# Varying an antibody interface with ribosomal protein bL25

The target is bL25, a protein of the large ribosomal subunit of Nitratidesulfovibrio vulgaris. The site consists of strands and adjoining loops, and the binder is an antibody Fv. Every structure and binding outcome here is computed rather than measured.

Target sequence: MSELKTLSVRKRDGLGKGANRKLRAKTLVPGVFYNAEGLNVPIEMDTLPVEKLFEAVGRTTVFNIEVDDNGTKSTHPALFWQIQYHPVKNRFSHIDFRGVDLEKPVKIRVPLEFTGTAKGVKVGGKLEVYREALDISAKPLQMPSKITIDLTDLEIGKTISVNDLPLGEGVCAVADRNFAIVAVVSPKGEE

Starting antibody: VH: EVQLVESGGGLVQPGGSLKLSCAASGFRISPDTMNWVRQAPGKGLEWVARINPEIFDYDTYYADSVKDRFTISRDDSKNTAYLQMNNLKTEDTAVYYCARLPLRSENYFAYWGQGTLVTVSS VL: QTVVTQEPSLTVSPGGTVTLTCGSSTGAVTTENFANWVQQKPGQAPRGLIGSTNIRASGTPARFSGSLLGGKAALTLSGVQPEDEAEYYCLLGVGGLRVFGGGTKLTVL

Co-folded model of the target and the binder:
């Protein structure tokens, strides 16, 4: 089993931060960690380490969050859940972390990656992409970072739908019907 | 304004059933853990049940005193939590409070309803 | 079967300092129990004061502070006011469950 990346965070004491805490907001990101047992911890963390972690794990790869409460540390498997951004700058302004049970499936929106050039496109068809992500149920350690869909054999008038996807063992799509993901259609406005 | 309003209390005979409702206004319950807490006359608070939000699969948890008799549920589209109480006993007589535990807020149990009285008596 | 234990009653003079404690039968209280303190005055619905051990709810006066002390959760009132006379309940999270203590009746004389 691969060793999980770890993010160190600190519990925040209160909500009414003084002027000094406001100035440090440029180098600190506020957030919250919560889990199914009802643990709900307001936290803060250094901006650069959390940005680096997000580049590595996104919203799909589980990591360990280490919460430091005045020298008492606890470690929990977690995912990035919700991210708020500064309205002007592309920086994190607040982060929700979702605690997970490694033995229990989670539902996460996983991006789709399309590869290859469709046969239908090579002969003049138009590629139409209807979905760029899909809700996936899997245990946290089995969750894919992306689902790769090979378009090579896709012909004009053909569609790849949810049930056609090459999902691995323990990985299930969460869908109430077999909706379309991508198709090749006849050229623009004709026929 | 933020409110939690409990309803559905009343007088019921032992072995009977009752369904309580907790309607929220001024906020959405969908991201929150919802709880029922009861207080028998002249007694302290007793936690009864809680239900997680959708992110944690609406998981439910019960005090041993009510397990297998009570069912907590929620309908986020109606902004309402429920407590189905079956096989009621005289020791279930209490004021039942609905309480909110927001996942993202620092106001743990800050919002309580006014309570609804359930009396179990023959 | 976790039992949460609080002092049944305490008395304090106006302006004094008092500390209420909250112990667990299963071991030391830690931040993982995210202790809550709830105030109830006669004839009123309960009101949350402190969550997650030491976080004051909105509207909680600064004279209320929460901490961990000697393996217990603690609620300290500094500069007690007559209106602080109430019953105070501790709530501990234990796994997915919640357990209230028996409550402390605080009398301000």
């Amino acid at each position: 089993m691969s060793e999980l990346k770890t993010l160190s965070v600190r519990k925040r004491d209160g909500l009414g931060k003084g002027a000094n805490r406001k100035l440090r907001a440029k180098t600190l990101v506020p957030g919250v960690f919560y889990n199914a047992e009802g643990l709900n911890v307001p936290i803060e963390m250094d901006t650069l380490p959390v940005e680096k972690l997000f580049e590595a794990v996104g919203r799909t790869t589980v990591f360990n969050i280490e919460v430091d409460d005045n020298g008492t540390k606890s470690t929990h498997p977690a995912l990035f859940w919700q991210i708020q951004y500064h309205p002007v700058k592309n920086r994190f302004s607040h982060i929700d972390f979702r605690g997970v049970d490694l033995e229990k499936p989670v539902k996460i929106r996983v991006p789709l990656e399309f590869t290859g050039t469709a046969k239908g496109v090579k002969v003049g068809g138009k590629l139409e992409v209807y979905r760029e992500a899909l809700d996936i149920s899997a245990k946290p350690l089995q969750m894919p970072s992306k689902i790769t869909i090979d378009l090579t054999d896709l012909e004009i008038g053909k569609t790849i739908s949810v049930n056609d996807l090459p999902l691995g063992e323990g990985v299930c799509a969460v869908a109430d019907r077999n909706f379309a993901i991508v198709a090749v259609v006849s050229p623009k406005g004709e026929e | 304004e933020v409110q939690l309003v409990e309803s559905g209390g009343g007088l019921v005979q032992p072995g009977g059933s009752l369904k309580l409702s907790c309607a929220a206004s001024g906020f959405r319950i969908s991201p929150d853990t919802m709880n029922w807490v009861r207080q028998a006359p002249g007694k302290g608070l007793e936690w009864v049940a809680r239900i997680n939000p959708e992110i944690f699969d609406y998981d439910t948890y019960y005090a041993d005193s009510v397990k297998d008799r009570f069912t907590i549920s929620r309908d986020d589209s109606k902004n309402t939590a429920y407590l189905q109480m079956n096989n009621l006993k005289t020791e279930d007589t209490a004021v039942y409070y609905c309480a909110r535990l927001p996942l993202r807020s620092e106001n743990y149990f800050a919002y309580w309803g006014q309570g609804t009285l359930v009396t179990v008596s023959s | 079967q976790t039992v949460v234990t609080q002092e049944p009653s305490l008395t304090v003079s106006p302006g004094g300092t008092v500390t209420l404690t909250c112990g667990s039968s299963t071991g030391a209280v830690t931040t993982e129990n995210f202790a809550n303190w709830v105030q109830q005055k006669p004839g009123q619905a309960p009101r949350g004061l402190i969550g997650s051990t030491n976080i004051r709810a909105s509207g909680t006066p600064a004279r209320f502070s929460g901490s961990l002390l000697g393996g217990k959760a603690a609620l300290t009132l500094s500069g007690v006011q007559p209106e602080d006379e109430a019953e105070y309940y501790c709530l501990l999270g234990v796994g997915g469950l919640r357990v209230f203590g028996g409550g402390t009746k605080l009398t301000v004389l």

Residues are numbered sequentially along each chain, and antibody residues are labelled heavy or light. Each variant is built on and compared with the current lead, initially the starting antibody.

## 1. Heavy E106R and light S52D

Introducing heavy E106R and light S52D sharply decreases predicted affinity. In the lead, heavy E106 forms a salt bridge with target R12, and the light S52 backbone hydrogen-bonds to target K11. The variant cannot be placed reliably on the target, and neither charge change can be singled out as the cause.

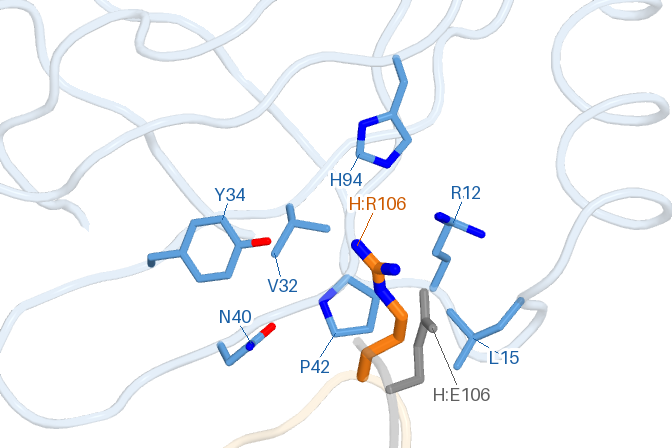
Heavy E106R is shown with the old side chain gray, the new one orange, and target residues including R12 and L15 blue. These views use one predicted model apiece and draw its polar contacts as dashes; only those that persist from model to model count as bonds in the text.

## 2. Heavy L103E

Predicted binding after heavy L103E is worse than the current lead's. The leucine rests against target Y34, and its backbone hydrogen-bonds to target N40. Glutamate only grazes target G38 and N40, and heavy D57 loses its salt bridge with target K104. A charged group is probably a poor substitute for hydrophobic packing against the ring.

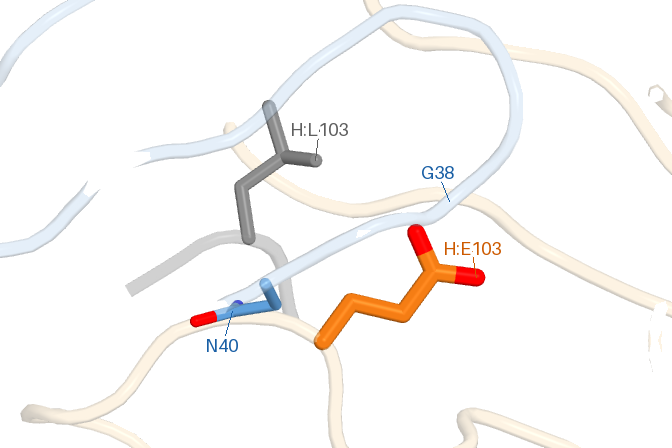
Heavy L103E appears beside target G38 and N40, with the old binder overlaid on the new pose.

## 3. Heavy P102H and light N54D

The heavy P102H, light N54D variant is expected to bind about as tightly as the current lead. Histidine loses the proline's backbone hydrogen bond to target N40. Aspartate turns a hydrogen bond with target K11 into a salt bridge, but lies near the negative target D13, so attraction and repulsion may cancel.

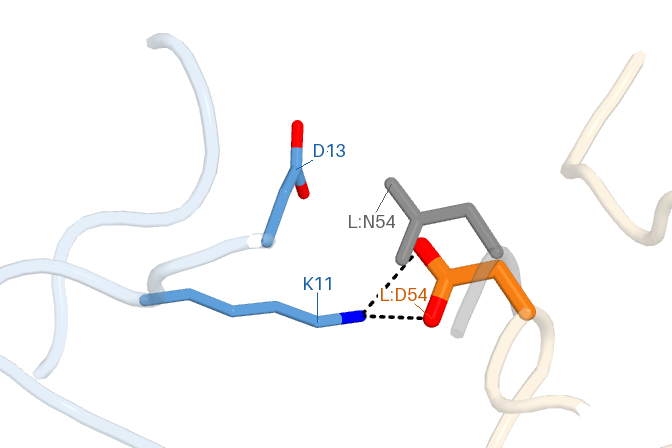
Light N54D is shown with target K11 and D13.

## 4. Heavy F56T

For the heavy F56T variant, computed binding strength shrinks drastically. This CDR-H2 phenylalanine lies against target Y34, N35, A36 and R98, whereas threonine yields no dependable pose. A small polar side chain probably cannot cover so broad a patch.

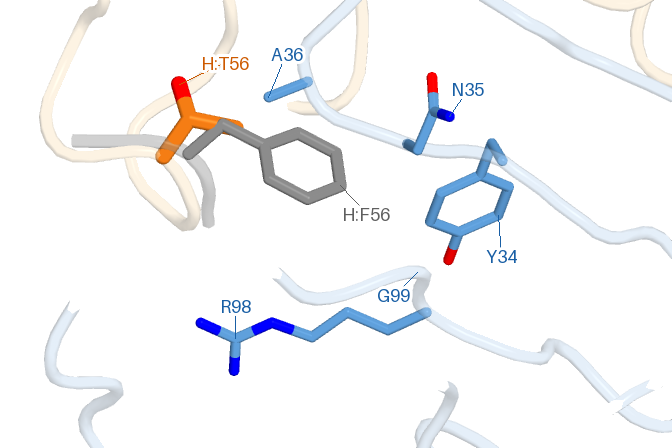
Heavy F56T is overlaid on the earlier pose, among target Y34, N35, A36 and R98.

## 5. Heavy E106R and Y108E

Heavy E106R with Y108E leaves the modelled complex about as stable as before. Arginine gives up the salt bridge to target R12 and only brushes target L15, while neither residue at heavy 108 makes a lasting contact. The bridge thus seems dispensable, which casts suspicion on light S52D in variant 1 without isolating it.

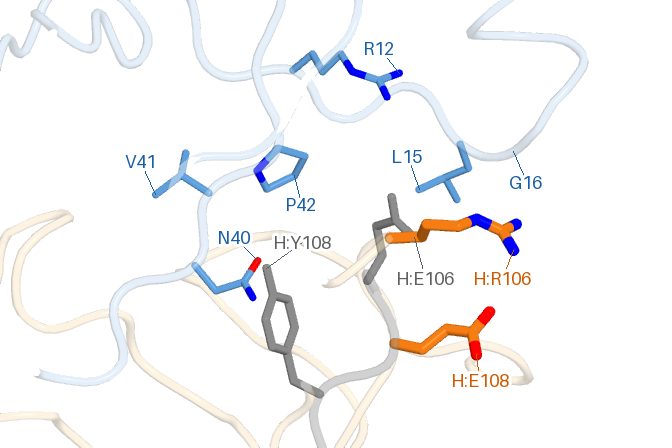
Heavy E106R and Y108E appear with target R12, L15, N40 and P42.

## 6. Heavy N52G

Against the target, the heavy N52G form is predicted to perform far worse than the current lead. The asparagine hydrogen-bonds to the backbone of target A36, and with glycine the antibody's placement becomes uncertain. Glycine removes the bonding amide and may also loosen CDR-H2.

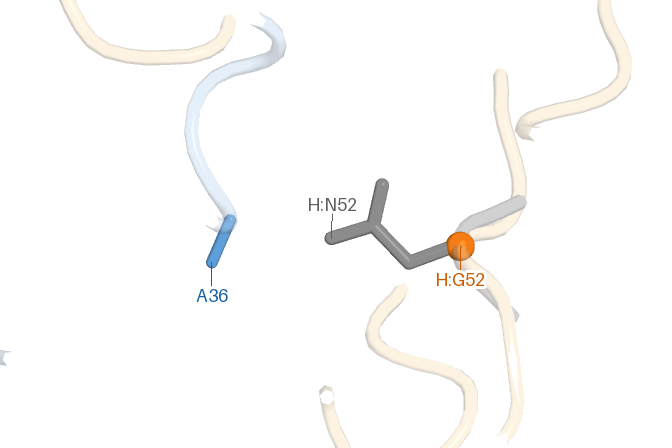
Heavy N52G is shown beside target A36.

## 7. Heavy E54Y

Introducing heavy E54Y decreases predicted affinity. Glutamate scarcely reaches target K107, and tyrosine packs against it, but the salt bridge between heavy D57 and target K104 disappears. The new packing apparently fails to repay that loss.

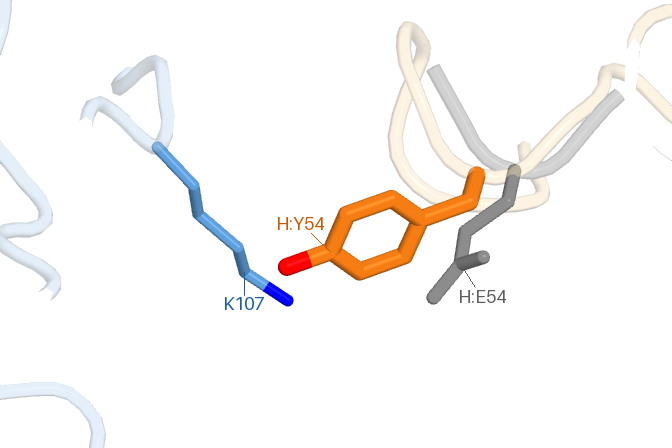
Heavy E54Y is shown beside target K107.

## 8. Heavy T33M

Modelled binding after heavy T33M is better than the current lead's. Threonine at this CDR-H1 position has no consistent target contact, while methionine reaches target A36 and G38. Its longer, flexible side chain plausibly fills space beside these small residues, outweighing lost packing between heavy F56 and target R98. This variant becomes the current lead.

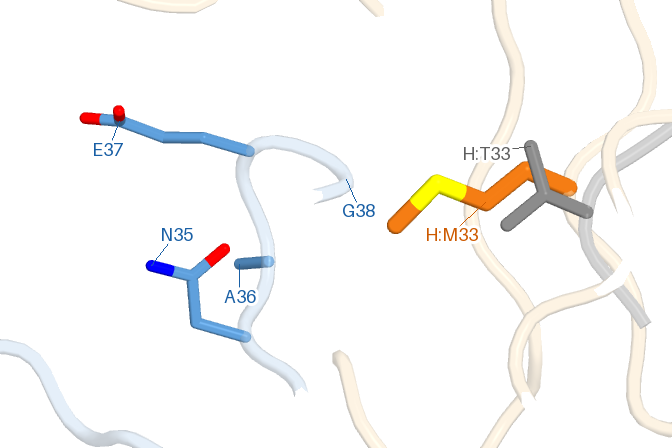
Heavy T33M appears with target N35, A36, E37 and G38.

## 9. Heavy Y108A and light F34G

The heavy Y108A, light F34G variant is expected to bind more tightly than the current lead. In that lead, heavy Y108 now lies against target N40 and P42, and light F34 against target E37, G38 and L39. Alanine only skims target N40, and glycine target L39.

Meanwhile, light T31 gains packing with target K11 and V41 and a hydrogen bond to target D69. Removing bulk may let CDR-L1 settle closer, though neither mutation can be credited separately. Both are carried forward.

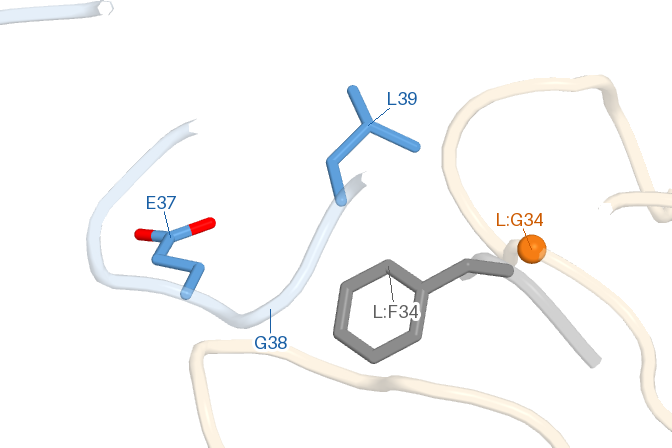
Light F34G is shown with target E37, G38 and L39.

## 10. Heavy E106S and light G34N

With heavy E106S and light G34N, predicted binding strength holds roughly steady. Heavy E106 by now only brushes target L15, and serine finds no regular partner. Asparagine hydrogen-bonds to the target G38 backbone and firms up glycine's faint contact with target L39, without a net benefit.

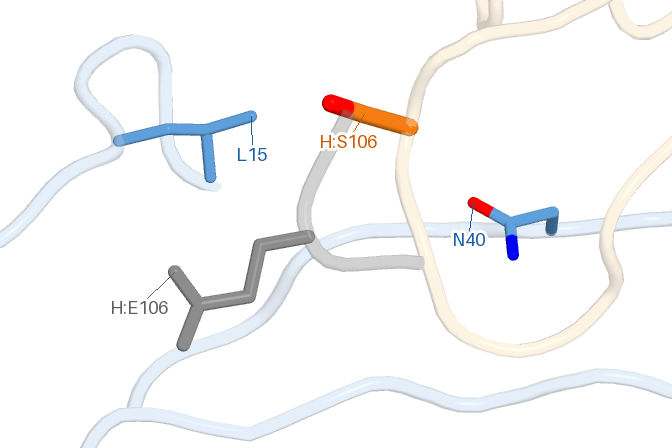
Heavy E106S appears with target L15 and N40, with the old binder overlaid on the new pose.

## 11. Heavy L101Q and light G34N

Heavy L101Q with light G34N leaves the computed stability of the complex essentially unchanged. Glutamine, like leucine, just grazes target G38. Asparagine again bonds to that residue's backbone, and light N54 gains packing against target D13, but these additions seem to matter little.

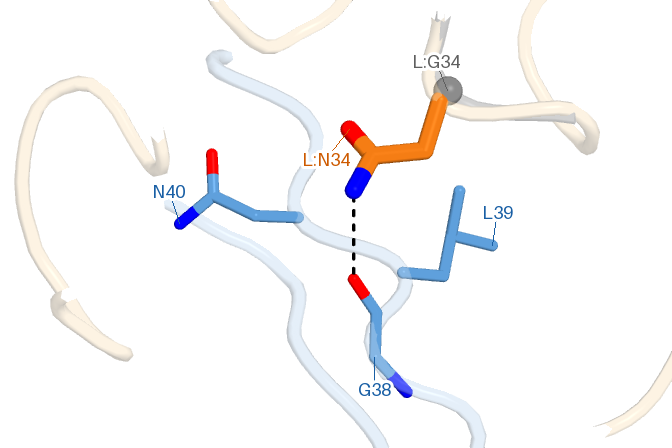
Light G34N is shown with target G38, L39 and N40.

## 12. Heavy M33Y and E106Y

The heavy M33Y, E106Y form is predicted to perform on a par with the current lead. Heavy Y33 keeps contact with target G38 and trades packing against target A36 for a hydrogen bond to the target N35 backbone. Heavy Y106 meets target L15 more fully, and heavy R50 gains a bond to the target E37 backbone. These contacts do not explain the absence of a gain.

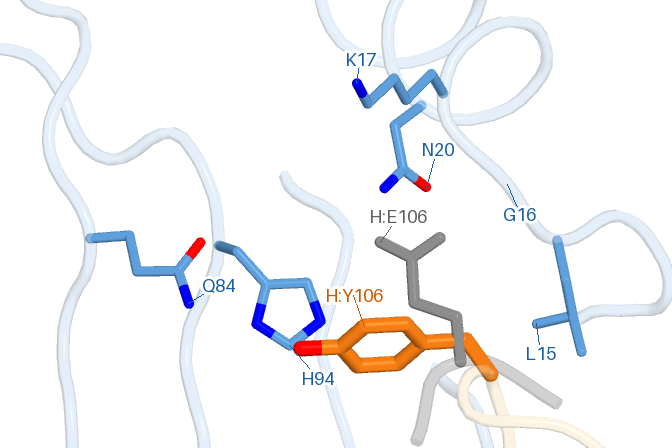
Heavy E106Y appears among target L15, G16, K17 and H94.

## 13. Heavy P102V and light S52N

Introducing heavy P102V and light S52N lowers predicted affinity. Valine loses the proline's backbone hydrogen bond to target N40. Light S52 bonds to target K11 and the target N40 backbone, whereas asparagine bonds only to target N40.

Although light E32 gains packing with target L39, light T31 loses packing with target V41 and D69, and heavy I55 loses its backbone bond to target R98. Such scattered changes suggest that the pair shifts the whole fit.

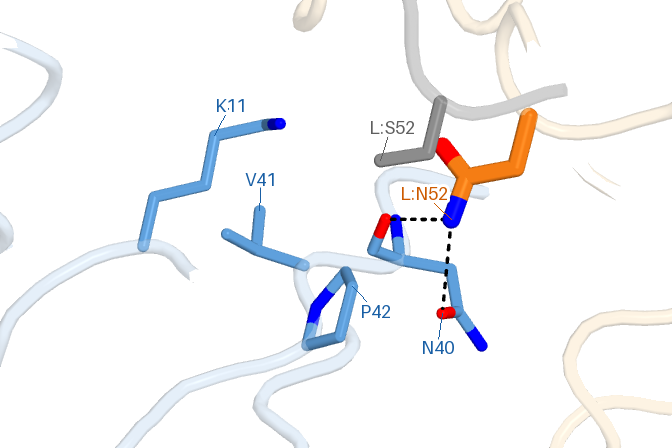
Light S52N is shown with target K11, N40, V41 and P42.

## 14. Heavy I55W

Computed binding after heavy I55W is worse than the current lead's. Isoleucine nestles against target W81 and R98, with a backbone hydrogen bond to the latter. Tryptophan retains only the target W81 contact, perhaps because its bulk holds the loop away.

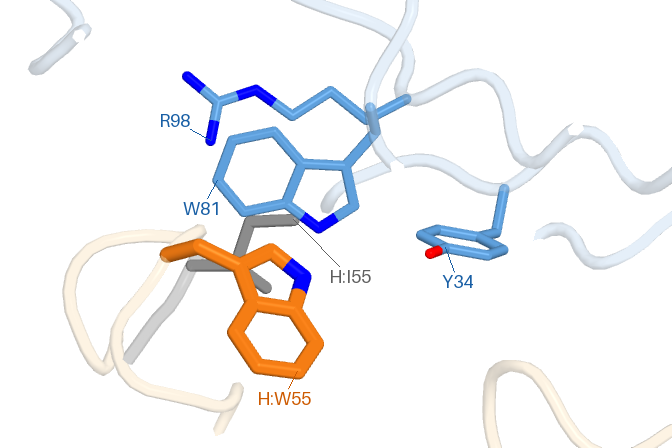
Heavy I55W appears with target Y34, W81 and R98.

## 15. Light G34N

Taken alone, light G34N is expected to bind about as tightly as the current lead. Asparagine adds its hydrogen bond to the target G38 backbone and closer packing with target L39, and heavy N107 meets target N40. Light T31 loses packing against target D69, possibly offsetting these gains.

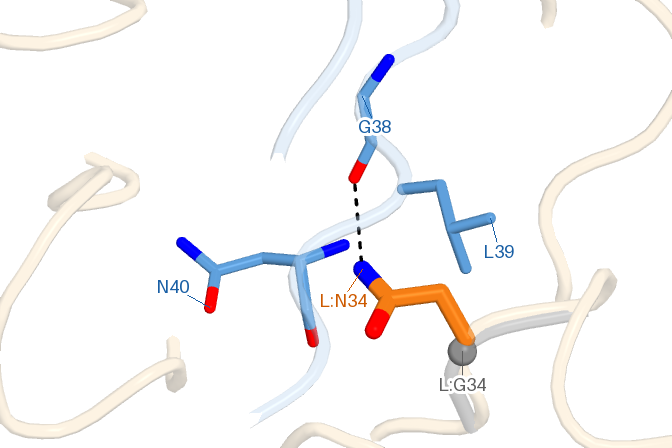
Light G34N appears beside target G38, L39 and N40.

## 16. Heavy L101Q and E106S

For the heavy L101Q, E106S variant, predicted binding strength grows. Both original residues make only glancing contacts. Glutamine now hydrogen-bonds to the target G38 backbone, while serine bonds to target N40 and rests against target P42. The heavy S105 backbone also gains a bond to target N40.

Neither mutation makes these bonds when paired with light G34N, so the two may cooperate in reseating CDR-H3. Both are kept.

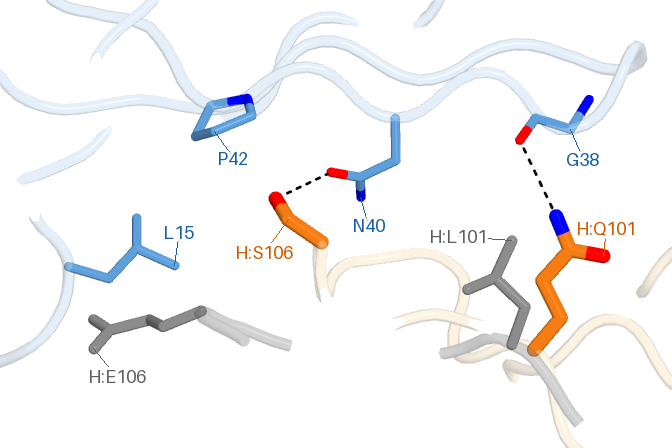
Heavy L101Q and E106S appear with target L15, G38, N40 and P42, with the old binder overlaid on the new pose.

## What this target wants from a binder

Variant 16 is the best overall and is predicted to bind far better than the start. It carries heavy T33M, L101Q, E106S and Y108A, plus light F34G.

Final antibody: VH: EVQLVESGGGLVQPGGSLKLSCAASGFRISPDMMNWVRQAPGKGLEWVARINPEIFDYDTYYADSVKDRFTISRDDSKNTAYLQMNNLKTEDTAVYYCARQPLRSSNAFAYWGQGTLVTVSS VL: QTVVTQEPSLTVSPGGTVTLTCGSSTGAVTTENGANWVQQKPGQAPRGLIGSTNIRASGTPARFSGSLLGGKAALTLSGVQPEDEAEYYCLLGVGGLRVFGGGTKLTVL

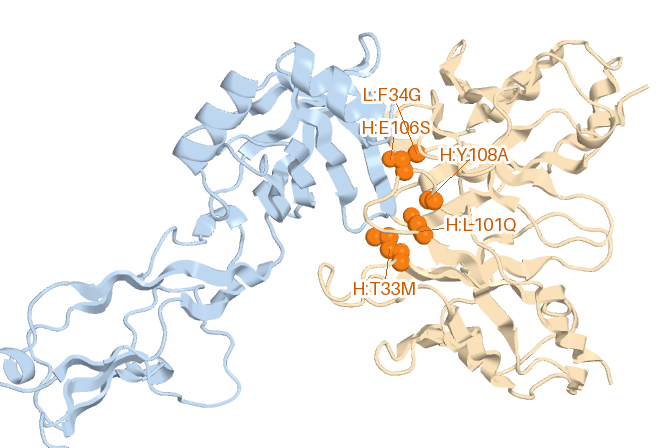
The final complex shows the target in pale blue, the binder in pale orange, and side chains that differ from the start as orange spheres.

The predictions favor a CDR-H2 with an amide at heavy 52 for the target A36 backbone, a branched hydrophobic residue at heavy 55 for target W81 and R98, an aromatic ring at heavy 56, and acids at heavy 57 and 59 for target K104. In CDR-H3, they favor leucine at heavy 103 against target Y34, while heavy R104 pairs with target D96.

Along target A36 to P42, they favor methionine at heavy 33 and the neutral hydrogen-bonding pair heavy Q101 and S106. Small residues at heavy 108 and light 34 do well together, with asparagine tolerated at the latter. Light T31, S52 and N54 hold the region around target K11.

The predictions argue against shrinking heavy 52 or 56, placing large aromatics at heavy 54 or 55, and putting an acid at heavy 103. Replacing light S52 also looks risky, although that evidence comes only from paired mutations.